# Designing a minibinder for an ABC transporter ATP-binding protein

The surface covered by our binder is a group of β-strands, with their flanking helices and loops, on an ABC transporter ATP-binding protein from Alcaligenaceae. The target sequence may represent just one domain of that protein.

Target sequence: MVFQQYALFPWMTVLENVAFGLKLRGIAKKERHEIAQKYIDMVGLQSFEDAFPKALSGGMRQRVSIARVLANDPDVILLDEPFAALDAMTRQVLQEQLIRIYEQSGKTIVFITHSIDEALLLSTRVIVLGSKPGKVVQDIPNDLPHPRNASVQLSPRFNELKAQIWDTVQHEVQKSLEARA

The starting design is a 75-residue minibinder with three helices and one strand, which pairs with the target's strands.

Starting sequence: RRRRPSRPFRRALRRLASPLTLLGIDPPGDVRPLLDGIARAHAALPDDVDPDDETDPDIQAFVERLADVFERAAQ

The predicted pose of the binder on its target:
């Protein structure tokens, strides 16, 4: 099963949103709510189960979205800029939770980001898409050691990989500007 | 397996055609089939498509190719 991130249903509570994929699979209400509660607790949203998305901050809505992905237990996870709208502290917490899921699950995670740092912290392989149309221009094995934490950003190897990706991105930006000229 | 990709899934797949974007991939095993499938889907895109035009037949074909690639990876 492949999962993709999508907007929360505004007419559903946190609990109902997180349990939605389980409902579609025919899992009984009692069981799906028990499963969903576990992941709501994991993302730090206990006591918000009955809230609607309007009552949540952007960071809280993103935590609900992550919990929904986890509760559905897909084999492949596709995430579209999963951390883009988050403050630095919330982003760090959710990145650590995603790393933990990776380490525990054996799942394939593909995520889309504009942050070189995020790509290096969260993945074992970084793909650079070019200026037109998203053509694959670089494929970089990421050999940074596990466990990955924020301090890995200080390592010389991190900076080597970041510079490599940065050079490719800058080259693609330059090509894009020249094509528009 | 004749299920159509959901609208949220199709939206995420279109993002893979977005310019100047990074993909982070974290597979448990051999990632080459997934990477090859993504690369072939991109190679089939014309240079002048608008990735945000969900009605463009080339974008629709790209999304369908990627849906097949991701479903195979999920097996």
């Amino acid at each position: 099963m492949v999962f993709q991130q999508y907007a929360l249903f505004p007419w559903m509570t946190v609990l109902e949103n997180v349990a939605f994929g389980l409902k579609l699979r025919g899992i009984a209400k009692k069981e799906r709510h028990e499963i969903a509660q576990k992941y709501i607790d994991m993302v730090g949203l206990q006591s918000f189960e009955d809230a609607f998305p309007k009552a949540l901050s952007g960071g809280m809505r993103q935590r609900v979205s992550i919990a929904r992905v986890l509760a559905n237990d897909p084999d492949v996870i596709l995430l579209d800029e999963p951390f883009a709208a988050l403050d630095a502290m919330t982003r760090q917490v959710l990145q650590e939770q995603l790393i933990r899921i990776y380490e525990q699950s054996g799942k394939t995670i593909v995520f889309i980001t504009h942050s070189i740092d995020e790509a290096l912290l969260l993945s074992t392989r970084v793909i650079v898409l070019g200026s037109k149309p998203g053509k694959v221009v670089q494929d970089i094995p990421n050999d940074l050691p596990h466990p990955r934490n924020a301090s890995v950003q200080l390592s010389p190897r991190f900076n080597e990989l970041k510079a490599q990706i940065w050079d490719t991105v800058q080259h693609e930006v330059q090509k894009s500007l020249e094509a528009r000229a | 397996r004749r299920r159509r990709p959901s609208r949220p899934f199709r939206r995420a797949l279109r993002r893979l055609a977005s310019p100047l974007t990074l993909l982070g991939i974290d597979p448990p095993g051999d990632v080459r089939p997934l990477l090859d499938g993504i690369a072939r889907a991109h190679a089939a895109l014309p240079d002048d498509v608008d990735p945000d035009d969900e009605t463009d037949p080339d974008i629709q074909a790209f999304v369908e190719r990627l849906a097949d690639v991701f479903e195979r990876a999920a097996q």

Every structure and binding outcome here comes from computation, and none is measured in the laboratory. Each candidate is built on the best design so far, the current lead, and compared with it. Mutations are always in the binder, and the residues they contact belong to the target.

## 1. P27A

P27A pushes predicted binding upward. Position 27 lies in the loop just after the binder's strand, where proline only grazes target T108 and T124. Alanine packs against T108, while binder L20 trades target V173 for G130. Removing the rigid proline ring may let this small residue settle closer to the surface. This candidate becomes the current lead.

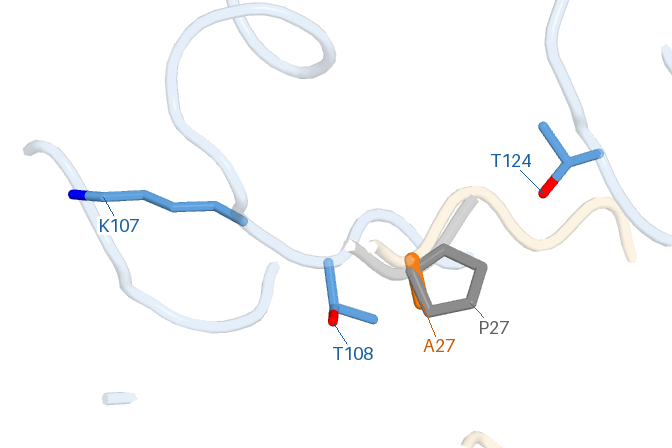
P27A beside target K107, T108 and T124, with the old side chain in gray, the new one in orange and target residues in blue. Throughout, dashed lines are the polar contacts of just the one model drawn; only those that persist from model to model count as bonds in the text.

## 2. F9E

With F9E, the predicted interface is likely about as good as that of the current lead. In the first helix, phenylalanine rests on target V2, Q4 and L78, whereas glutamate merely brushes M1 and V2. Binder P8 and A74 lose contacts too. Tolerance of so drastic a swap suggests that this edge of the interface contributes little. The lead keeps F9.

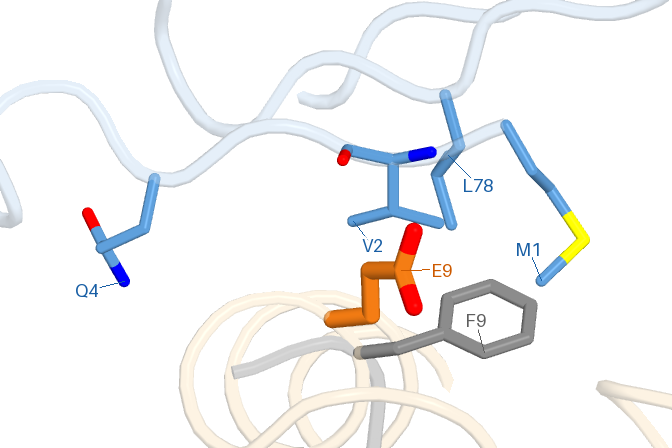
F9E with target M1, V2, Q4 and L78.

## 3. A27E

Predicted binding by the A27E variant trails that of the current lead. Glutamate still packs on target T108, but the neighboring binder P28 loses K107. A longer, charged side chain may fit this loop position less comfortably, although the contacts change too little to be sure. Alanine stays.

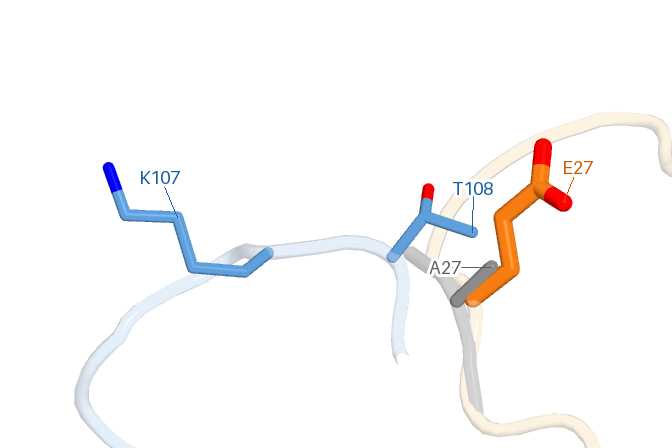
A27E with target K107 and T108.

## 4. G24K

With G24K, the binder is expected to bind far less tightly. This mid-strand glycine makes a backbone hydrogen bond with target F111. Lysine keeps the bond and adds packing on F111 and S123, but two backbone pairings disappear: binder L20 with target G130, and binder I25 with target T124. Making room for a long side chain probably distorts the strand, so glycine stays.

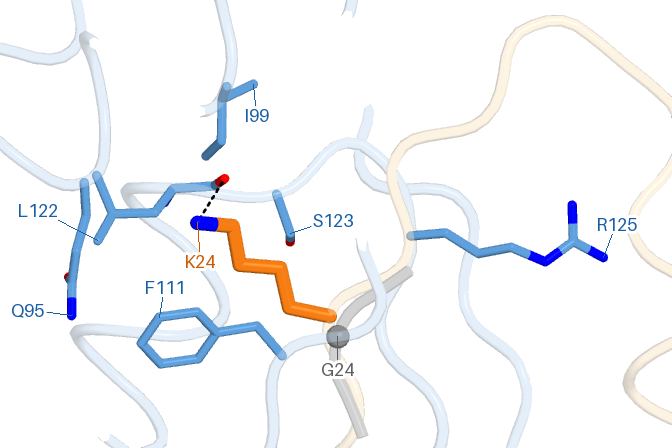
G24K among target I99, F111, L122 and S123.

## 5. F70W

Introduce F70W and you get a predicted improvement in binding. In the third helix, phenylalanine packs on target V2, L78 and V110. Tryptophan exchanges V2 for V76, keeps the other two, and hydrogen-bonds to the V76 backbone. Its indole ring offers both a broad nonpolar face and an NH donor, a combination that plausibly suits this hydrophobic patch. The lead now carries P27A+F70W.

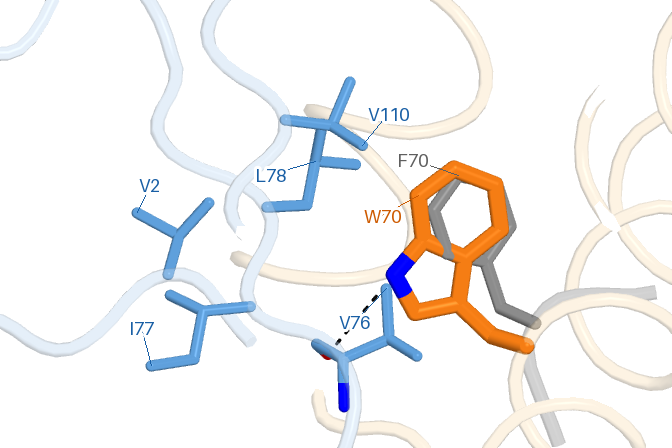
F70W with target V2, V76, L78 and V110.

## 6. P19I+P46L+A74E

P19I+P46L+A74E sends predicted binding sharply downward. In the lead, P19 precedes the strand and packs on target S131, loop residue P46 grazes P133, and A74 in the third helix touches D75. The variant cannot be placed reliably on the target, so we have no new contacts to read. Losing two prolines could loosen the loops, and glutamate could repel target D75, but we cannot separate these effects. None is kept.

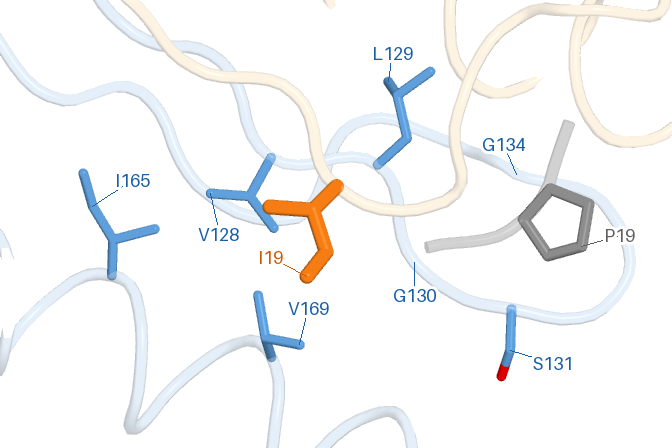
P19I, laid onto the earlier design's pose, near target L129, G130, S131 and G134.

## 7. D26S

The interface predicted for D26S is likely worse than that of the current lead. Aspartate, at the end of the strand, lies against the like-charged target E103. Serine removes that pairing, keeps the backbone bond with I109, touches Y102 and hydrogen-bonds to the L122 backbone.

These local changes look helpful and do not explain the decline. Losses elsewhere may matter, since binder H42 gives up hydrogen bonds to target K135 and V136. Removing a repulsion does not guarantee a gain, and the lead is unchanged.

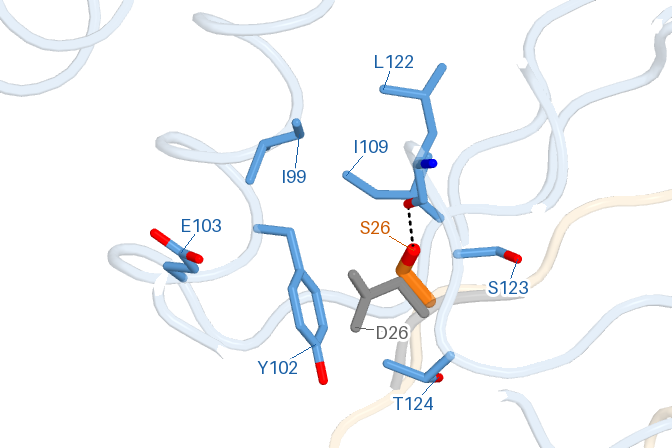
D26S with target Y102, E103, I109 and L122.

## 8. L20R+A27V+W70I

Modelled binding by L20R+A27V+W70I falls far behind that of the current lead. At the start of the strand, arginine retains leucine's backbone bonds and its contact with target V173, but loses S131 and E172. Valine at loop position 27 only skims T108 and T124. Isoleucine at helix position 70 keeps V76 packing but loses L78, V110 and the hydrogen bond. Packing thins at all three sites, so no single mutation can take the blame, and all are dropped.

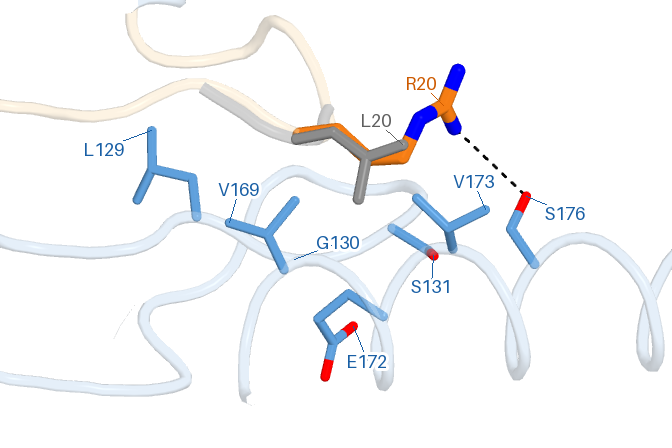
L20R with target L129, G130, S131, E172 and V173.

## 9. H42N

With H42N, we expect weaker binding. Histidine in the second helix engages a target loop, hydrogen-bonding with G134, K135 and V136 and packing on K135. Asparagine only packs on G134, and binder A17 loses its backbone bond to that glycine. Although also polar, asparagine probably lacks the reach or geometry to hold this network together. The lead keeps H42.

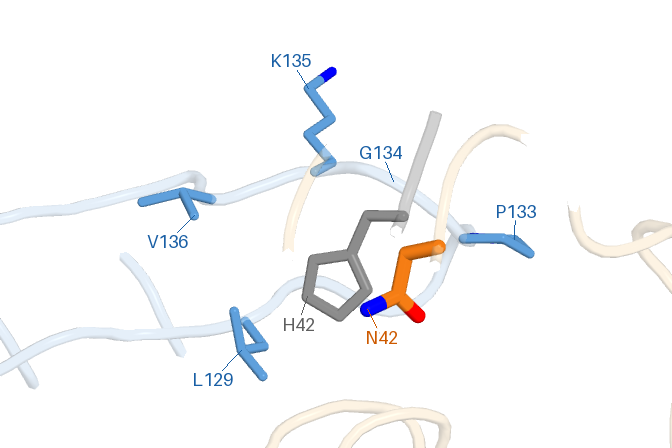
H42N beside target P133, G134, K135 and V136.

## 10. L23E

Introduce L23E and the prediction is a steep decline in binding. Leucine, in the middle of the strand, packs among target I112, I127 and L129 and makes a backbone bond with I127. With glutamate, no dependable binding arrangement emerges. The likely reason is the cost of stripping water from a carboxylate and burying it among hydrocarbon side chains. Leucine stays.

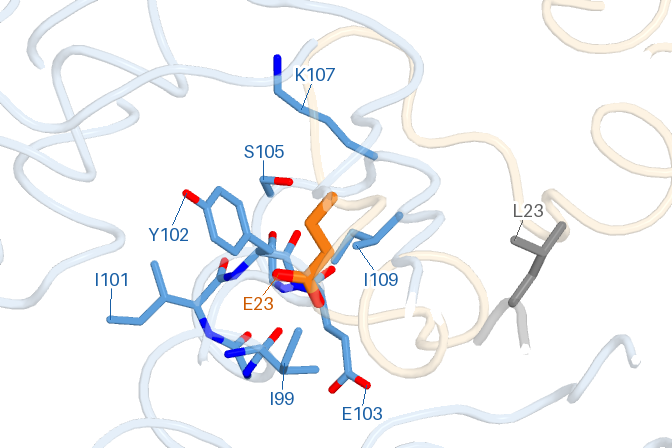
L23E, laid onto the earlier design's pose, with target I99, Y102, E103 and I109.

## 11. P8F+I25W+L45E

P8F+I25W+L45E drives predicted binding far downward. In the lead, P8 in the first helix scarcely reaches target V2. Strand residue I25 packs on V110 and I127 and bonds through its backbone to T124 and R125, while loop residue L45 rests on P133 and bonds to K135. The variant's position on the target is too uncertain to assign contacts. Tryptophan may crowd the strand and glutamate may spoil a nonpolar contact, but neither is tested alone. The lead is unchanged.

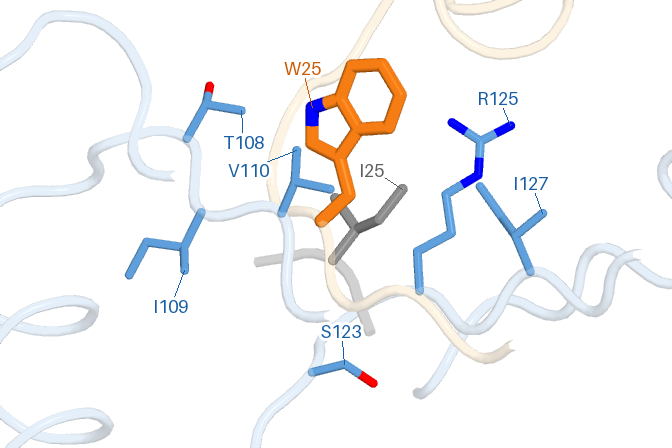
I25W with target T108, V110, R125 and I127.

## 12. T21F

For T21F, the computed interface is likely much worse than that of the current lead. This strand threonine packs on target L129 and pairs with its backbone. Phenylalanine keeps the pairing but packs on I112 and H114 instead. Binder L16 loses target L78, and binder H42 loses its bonds to K135 and V136. The bulky ring may be displacing nearby parts of the binder, so threonine stays.

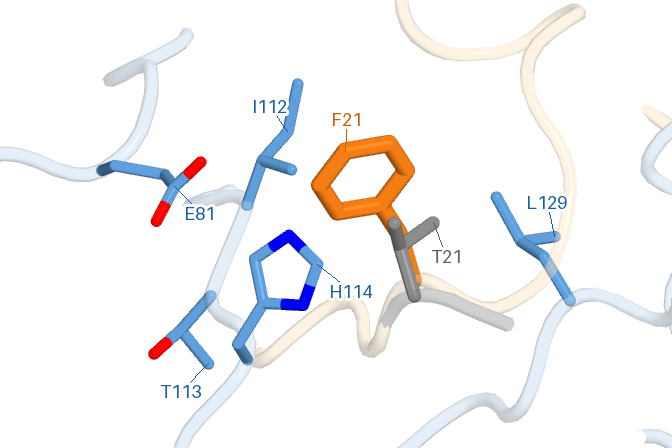
T21F with target I112, H114 and L129.

## 13. L23M

Predicted binding by the L23M variant resembles that of the current lead. Methionine preserves the strand's backbone bond and packing with target I127, and exchanges I112 and L129 for V110. Together with L23E, this suggests that the position needs a nonpolar side chain but allows some freedom of shape. With no gain, the lead keeps leucine.

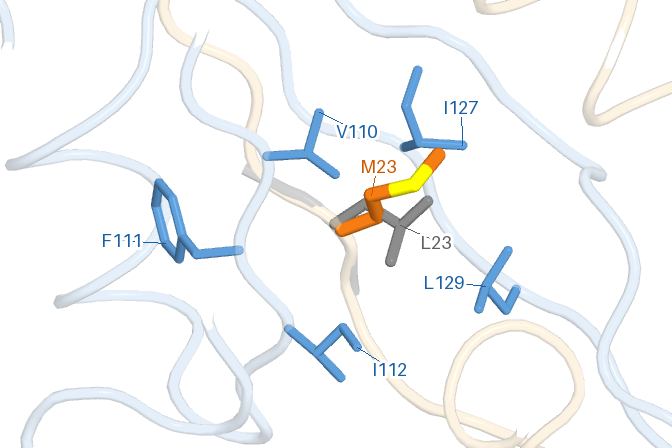
L23M with target V110, I112, I127 and L129.

## 14. L22F+I25V+D26M

With L22F+I25V+D26M, the binder is expected to bind more tightly. All three positions lie on the strand and keep their backbone bonds. Phenylalanine 22 retains leucine's contacts with target T113, I116 and V128 and extends to H114, S115, V126, I165 and V169. Valine 25 gives up isoleucine's packing on V110 and I127. Methionine 26 no longer faces the negative E103 and instead nestles among L98, Y102, I109, F111 and L122.

Fuller occupation of two largely hydrophobic pockets is a plausible explanation, and serine at 26 would have been too small and polar to fill its pocket. Still, the credit belongs to the combination, and all three mutations enter the lead.

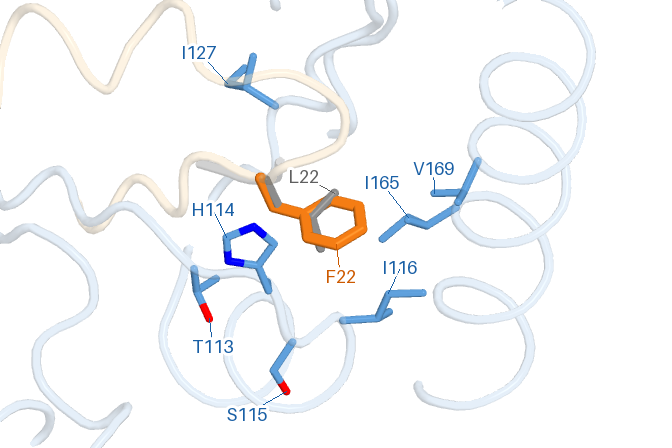
L22F with target T113, H114, S115, I116, I165 and V169.

## 15. L34F

Introduce L34F and you get a large drop in predicted binding. Leucine in the second helix lies at the fringe of target V76, T108 and V110. Phenylalanine packs on V76 and V110, but binder L16 loses target L78, binder L23 loses L129, and binder H42 loses its bond to K135. The ring may act as a wedge, improving local contact at the expense of the overall fit. Leucine stays.

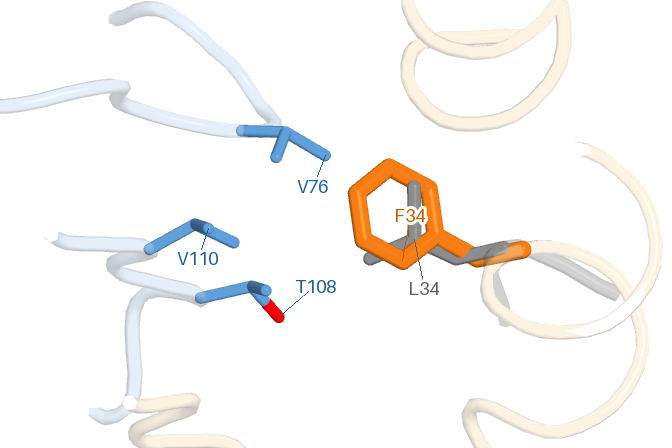
L34F with target V76, T108 and V110.

## What this target wants from a binder

The best design is candidate 14, which carries L22F+I25V+D26M+P27A+F70W. It is predicted to bind far better than the starting design, with a confidently modelled interface.

Final sequence: RRRRPSRPFRRALRRLASPLTFLGVMAPGDVRPLLDGIARAHAALPDDVDPDDETDPDIQAFVERLADVWERAAQ

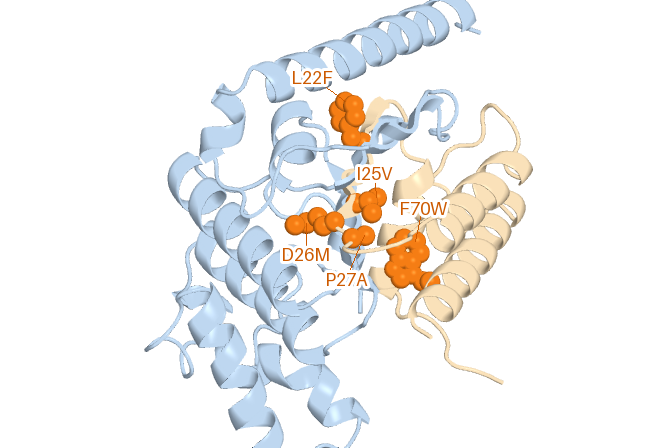
The final complex, with the target in pale blue, the binder in pale orange and the side chains that differ from the start as orange spheres.

The predictions favor an interface built on binder residues 20 to 26, whose backbone pairs with target I109 to T113 on one side and T124 to G130 on the other. Along this strand, they favor the compact threonine at 21, leucine or methionine at 23, and glycine at 24. Large nonpolar side chains at 22 and 26 fill the flanking pockets, though they are tested only together and with valine at 25.

Around the strand, the predictions favor a small alanine at 27, histidine at 42 to hold the target's G134 to V136 loop, and tryptophan at 70 over target V76, L78 and V110. The first helix adds packing on target L78 and salt bridges from binder R15 to target D80 and E81, while position 9 appears tolerant.

They disfavor a charge at 23, glutamate at 27, and added bulk at 21, 24 or 34. In these models, a new side-chain contact tends to help only when the strand pairing and the surrounding fit survive it.